# Side-chain replacements in a minibinder for a heme NO-binding domain

An arginine on a loop of the target, a heme NO-binding domain-containing protein from Thiomicrorhabdus, draws acidic side chains from the middle helix, the following loop and the last helix of a 69-residue minibinder. All structures and binding effects described here are predicted by computation, not measured at the bench.

Target sequence: MKGIVFSEFIELVEEKFGLEILDAIIEEADLPSQGAYTQVGTYDHKELLVLLDKLSAHSGIDATSLSKIFGEHLLKRFAELYPQFFVDIDNCFDLLKTIDTRVHLEVQQLYPEAELPSFDNMMVNADTMQLIYQSSRPFSALAYGLINGSASYFGETIDIQMNDQSDAGKSFVVFTLKKRA

Starting binder: SREELERRLEELLEEAERLGVGGEARANYDFWVIVYDALGFPADDSEESEERFDEILVKILERILERAQ

Modelled complex:
Amino acid sequence: MKGIVFSEFIELVEEKFGLEILDAIIEEADLPSQGAYTQVGTYDHKELLVLLDKLSAHSGIDATSLSKIFGEHLLKRFAELYPQFFVDIDNCFDLLKTIDTRVHLEVQQLYPEAELPSFDNMMVNADTMQLIYQSSRPFSALAYGLINGSASYFGETIDIQMNDQSDAGKSFVVFTLKKRA
Amino acid sequence: SREELERRLEELLEEAERLGVGGEARANYDFWVIVYDALGFPADDSEESEERFDEILVKILERILERAQ
């Protein structure tokens, strides 16, 4: 996991919970990184799980809900920093389709023999999309937060249903997204 | 190696700033990190998968720099 993800989490914690809680969770987690992340550095994703667990203990908010809050924060931050990515995108479903298309095209051009991303989207009808989260990483709640943040960005109300079919060591979650208005 | 790829990524981001395309470079970098880490691409945490992701990032940043020159 790239260090910018952890740096954004640290910024969220300071902003929403304050510096005292941030310092406590970093100290208690006692991570190999010690809370110091470089933008280009690669770190074990389990460091984020430990930080979420410590924040849960200090805030009284469960780790799943904190992961959703973080995903919403990431989307909001990205949209604030890089509004140019959204110029020709009018709604949440078109954003999600654009992301999927860009990922598949770039990977296929650079690594034709590579395994493609393991999430797919499919329009069930005009108001309903299915999206599959499939990863060795247990971050479906983070993905939920990014989707919900995308809906909020476009001023849309989207009902998100999660069908968790995960096995030990592999996340498999089917998201059903239903646009209401 | 991954350390070499990470050093290359840092060099490319710094060069993008010098060429006046730092905003575009950072936007693309952050987009792919969010998609990769948050949406579960790749399917595992192997050294090979992490290096492959870094190679994708290097190629994306190199194309941005090529267009700026």

That arginine is Arg137. The binder's helix 2 lies along a largely hydrophobic part of the target, with helices 1 and 3 making contacts around it. Every replacement is in the binder, and each variant is compared with the baseline, the best design so far.

## Ile34Val and Glu55Gln

Ile34Val with Glu55Gln leaves predicted binding about the same. In helix 2, isoleucine packs against target Phe78 and Leu146, whereas the shorter valine only grazes Leu146. Position 55 in helix 3 hardly reaches target Tyr111 with either side chain. A new contact between binder Ile56 and target Val107 may offset the lost packing. The starting design remains the baseline.

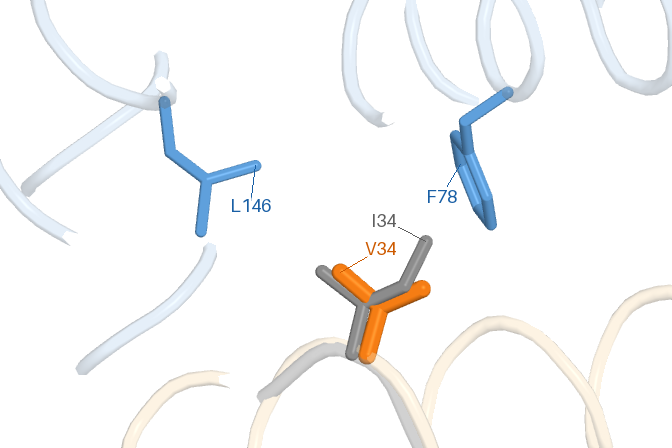
Ile34Val near target Phe78 and Leu146, with the old side chain gray, the new one orange and target residues blue. In every panel, a dashed line is a polar contact in that particular model; the text follows the consensus of the predictions, so the two can differ.

## Lys59Asn and Arg63Glu

Lys59Asn and Arg63Glu, both in helix 3, are expected to have little effect on affinity. Position 63 exchanges a salt bridge with target Glu106 for a like charge nearby. Asn59 keeps the lysine's contact with target Leu110 and adds a hydrogen bond to Glu106, possibly compensating. Neither is kept.

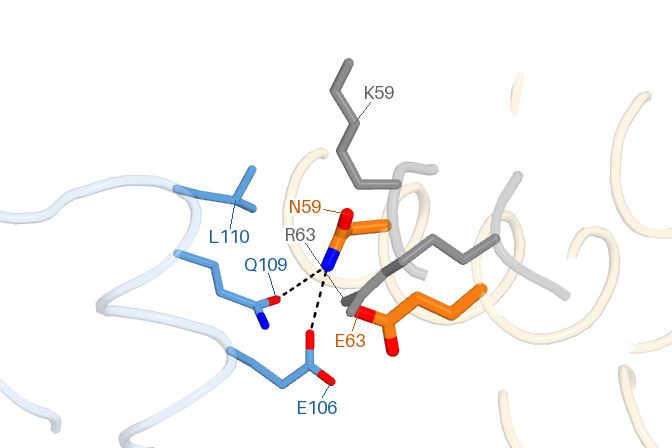
Arg63Glu and Lys59Asn beside target Glu106, Gln109 and Leu110.

## Tyr29Leu and Glu50Tyr

The variant with Tyr29Leu and Glu50Tyr is a poorer predicted binder and is dropped. In helix 2, Tyr29 lies against target Gln39 and Val40 and hydrogen bonds to the Gln39 backbone; leucine, lacking a hydroxyl, touches target Ile4 instead. In helix 3, Tyr50 hydrogen bonds to the target's Met1 backbone and Arg137, but gives up the glutamate's salt bridge. Either loss could be responsible.

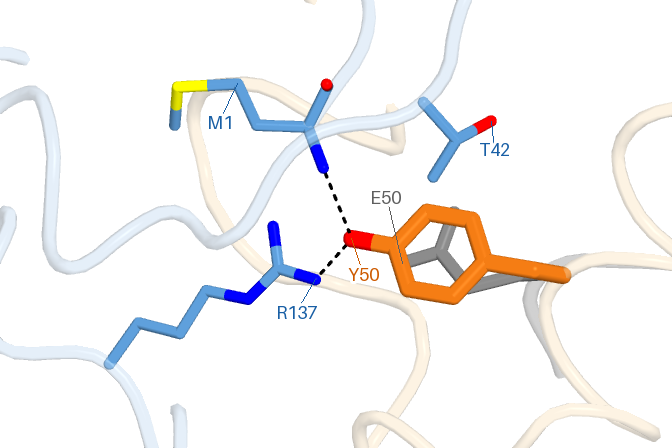
Glu50Tyr with target Met1, Thr42 and Arg137.

## Glu10Leu and Phe41Leu

With Glu10Leu and Phe41Leu, the score is about level and the baseline stands. Position 10 in helix 1 meets target Val40 either way. Loop position 41 moves from target Pro117 to Ser118 and Phe119, apparently an even trade.

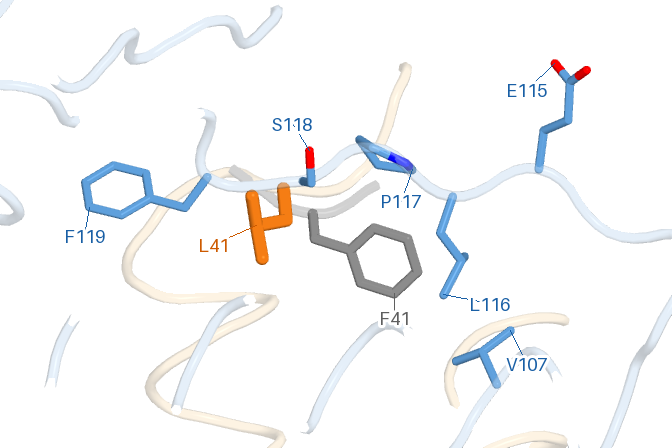
Phe41Leu near target Pro117, Ser118 and Phe119.

## Trp32Tyr and Asp45Tyr

Trp32Tyr plus Asp45Tyr is predicted to bind much as the baseline does, and is not adopted. The smaller ring in helix 2 retains target Val103 and Glu106 but loses Val107. In the loop, Tyr45 rests against target Arg137 without the aspartate's salt bridge or its hydrogen bond to target His45. The contacts do not explain why these losses cost so little.

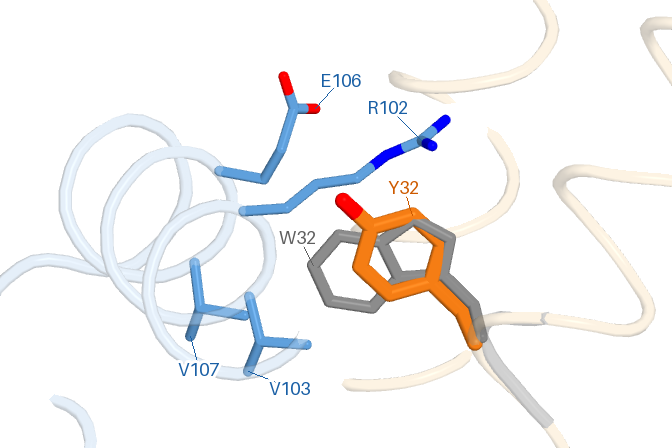
Trp32Tyr with target Arg102, Val103, Glu106 and Val107.

## Asn28Ser and Asp54Ile

Asn28Ser and Asp54Ile together make no clear difference to predicted affinity. The shorter serine in helix 2 loses the hydrogen bond to target Arg102. In helix 3, isoleucine packs against target Lys2 where aspartate forms a salt bridge. Neither polar link seems essential in this baseline, which is retained.

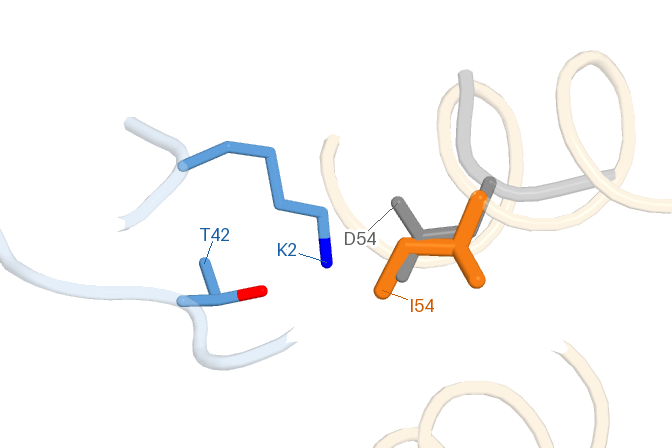
Asp54Ile beside target Lys2 and Thr42.

## Asn28Gln and Phe41Leu

Pairing Asn28Gln with Phe41Leu gives a comparable predicted binder, so nothing is carried forward. Gln28 only brushes target Arg102, without the asparagine's hydrogen bond. Leu41 leaves target Pro117, this time for Phe119 and Tyr133, suggesting that it has no single preferred seat.

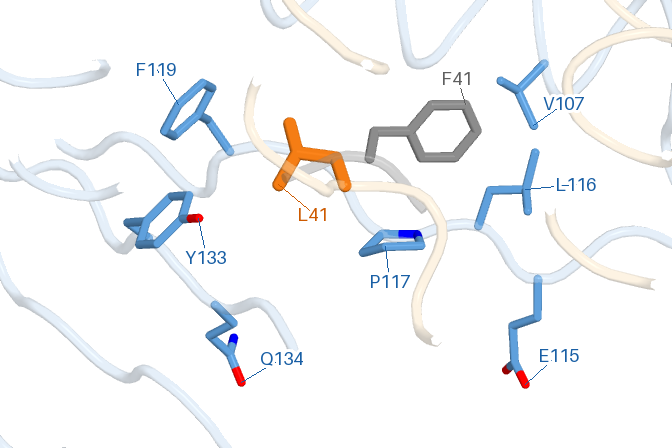
Phe41Leu near target Pro117, Phe119 and Tyr133.

## Asp30Gly and Arg63Trp

Asp30Gly with Arg63Trp is expected to reduce affinity and is discarded. Asp30, in helix 2, contacts target Phe78 and hydrogen bonds to Tyr82. Glycine does neither, and its flexibility generally destabilizes helices. Trp63 trades the salt bridge with target Glu106 for contact with Leu110. Losing that bridge is tolerated in an earlier variant, so glycine is the likelier cause.

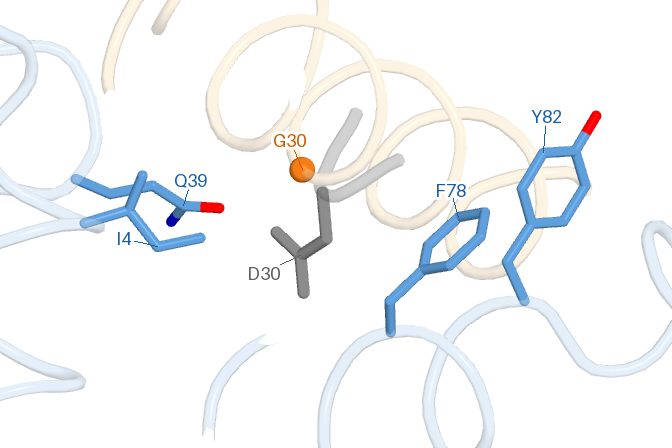
Asp30Gly with target Ile4, Gln39, Phe78 and Tyr82.

## Asp30Tyr and Phe41Trp

Asp30Tyr and Phe41Trp yield a better predicted binder, which becomes the baseline. Tyr30 gives up the hydrogen bond to target Tyr82 but settles among Ile4, Glu8, Leu74, Arg77, Phe78 and Leu81, and hydrogen bonds to the Leu74 backbone. A ring with a polar tip plausibly suits this largely nonpolar pocket. Trp41 keeps target Pro117 and adds Phe119, so it may also contribute.

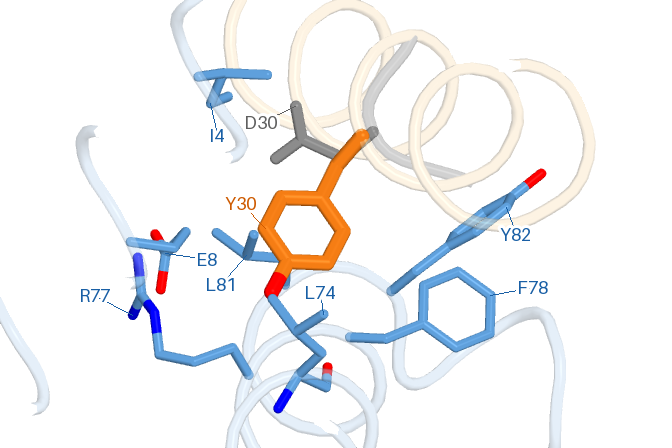
Asp30Tyr among target Ile4, Glu8, Leu74, Arg77, Phe78, Leu81 and Tyr82.

## Pro42Asn and Asp54Ile

Pro42Asn combined with Asp54Ile is inferior by the score and is not kept. The loop proline hardly meets the target, whereas asparagine contacts target Pro117 and makes a backbone hydrogen bond with Gln134. Ile54 again forfeits the salt bridge to target Lys2. That loss, though tolerated before, or a more flexible loop may outweigh the gains.

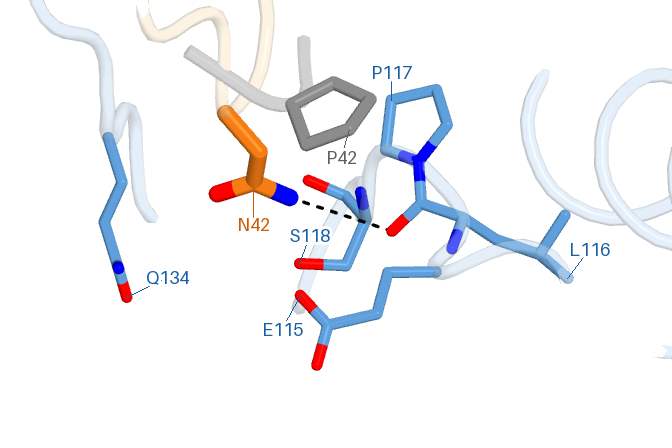
Pro42Asn near target Pro117 and Gln134.

## Ala38Val and Ile56Phe

Ala38Val and Ile56Phe are expected to enhance affinity, and both join the baseline. In helix 2, Ala38 touches target Val5, while valine also reaches Leu74 and Leu142, probably filling spare hydrophobic space. In helix 3, position 56 shifts from target Tyr111 to Glu106 and Leu110. Binder Trp41 also gains target Val107 and Leu116. The benefit cannot be assigned to either replacement alone.

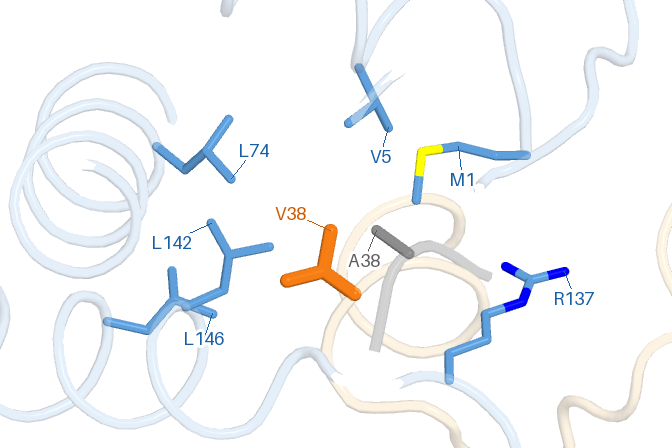
Ala38Val near target Val5, Leu74 and Leu142.

## Ala27Val and Tyr30Glu

The design carrying Ala27Val and Tyr30Glu is predicted to bind worse and is set aside. Val27, in helix 2, adds target Phe78 to its Tyr82 contact. Glu30 hydrogen bonds to target Tyr82 but no longer reaches Glu8, Leu74, Arg77 or Leu81. Vacating much of the pocket and putting a charge beside nonpolar residues is the probable cost.

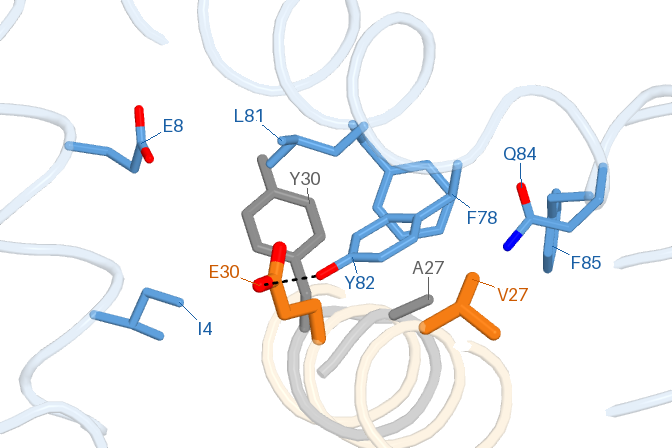
Tyr30Glu and Ala27Val near target Ile4, Phe78, Leu81 and Tyr82.

## Phe31Trp and Trp41Leu

Phe31Trp with Trp41Leu makes a poorer predicted binder, leaving the baseline unchanged. In helix 2, the bulkier Trp31 gains target Leu95 but loses Tyr82, Arg102 and Val103. Leu41 touches Pro117 in place of the tryptophan's Val103, Val107 and Leu116. Leucine can stand in for phenylalanine earlier, but may be too small to replace tryptophan. Either replacement could matter.

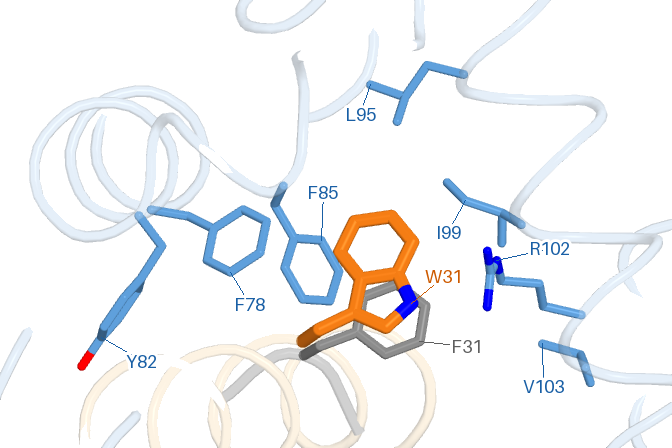
Phe31Trp among target Phe78, Tyr82, Phe85, Leu95, Ile99, Arg102 and Val103.

## Tyr30Trp and Asp37Gln

Tyr30Trp and Asp37Gln are together inferior by the score, and neither is retained. Trp30 meets the same target residues as tyrosine but hydrogen bonds to Glu8 rather than the Leu74 backbone. Further along helix 2, neutral Gln37 keeps target Met1 and Lys2 but loses both the salt bridge and the backbone hydrogen bond to Arg137. The lost charge, the larger ring or both may account for the decline.

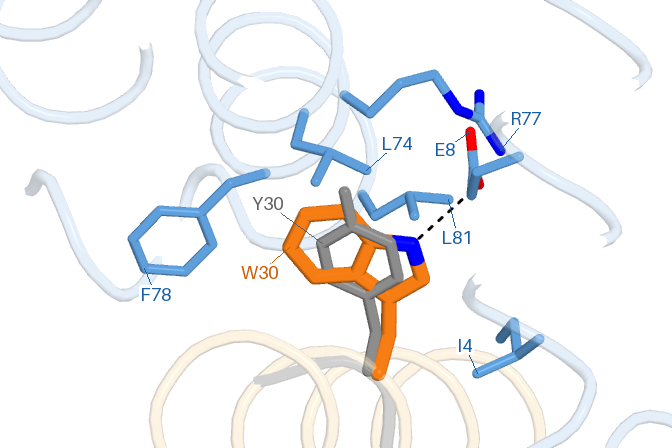
Tyr30Trp among target Ile4, Glu8, Leu74, Arg77, Phe78 and Leu81.

## Arg52Ala and Asp54Ile

Arg52Ala alongside Asp54Ile is expected to reduce affinity, so the baseline holds. In helix 3, Ala52 preserves the backbone hydrogen bond to target Tyr111 but lacks the long side chain that lies against it. Ile54 once more replaces the salt bridge to target Lys2 with packing. Its mixed history leaves its share uncertain.

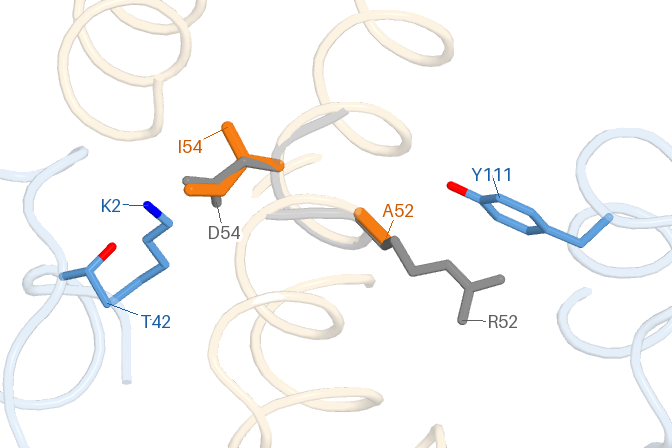
Asp54Ile and Arg52Ala with target Lys2, Thr42 and Tyr111.

## Asp45Val and Arg52Thr

With Asp45Val and Arg52Thr, the design is predicted to bind worse, and both are dropped. Val45 loses the links to target His45, Ser136 and Arg137 and just grazes Val107. Thr52 has no stable contact, abandoning target Tyr111. Binder Trp41 also leaves target Val107 and Leu116. Since an earlier variant tolerates tyrosine at 45, loop rearrangement or the loss of Arg52 may matter more than the salt bridge itself.

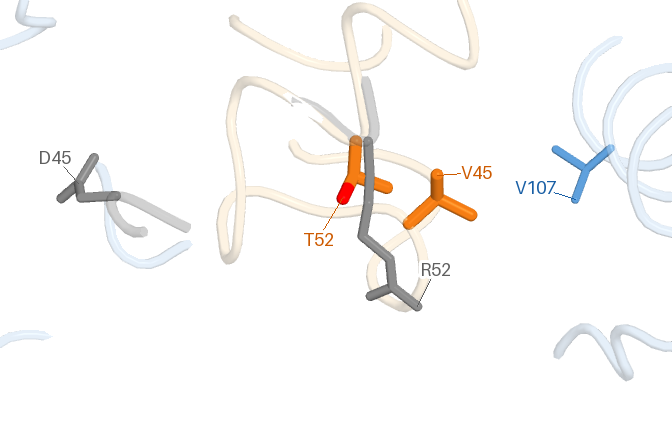
Asp45Val and Arg52Thr with target Val107, the old binder laid onto the new pose.

## The resulting design

The best design carries Asp30Tyr, Ala38Val, Phe41Trp and Ile56Phe. It is a far better predicted binder than the start, and its interface is modelled with confidence.

Final binder: SREELERRLEELLEEAERLGVGGEARANYYFWVIVYDVLGWPADDSEESEERFDEFLVKILERILERAQ

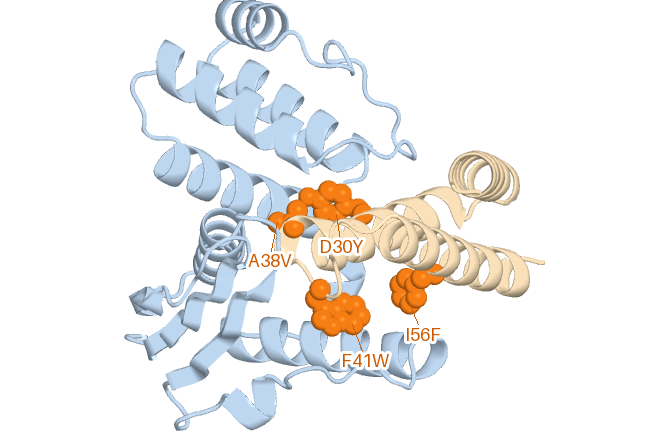
The final complex, with the target pale blue, the binder pale orange and side chains that differ from the start as orange spheres.

## What this target wants

The predictions favor a closely fitted hydrophobic face on binder helix 2, though paired replacements make individual credit an inference. Position 30 suits tyrosine, whose ring lies against target Phe78 and Leu81 while it bonds to the Leu74 backbone. Position 31 suits phenylalanine, and 38 a compact branched side chain near target Val5, Leu74 and Leu142. Large aromatics at 41 and 56 cover the target surface from Val103 to Leu116.

Around this core, the favored design keeps binder Tyr29 at target Gln39, Arg52 against target Tyr111, and Asp37, Asp45 and Glu50 around target Arg137. Binder positions 10, 28, 55 and 59 appear more permissive.

The predictions discourage glycine or an acid at 30, shortening 41 or 52, and removing the charge at 37 or 50. They also counsel caution in replacing Pro42 or Asp54. Bulk alone is not favored: variants with tryptophan at 30 or 31 both fall behind.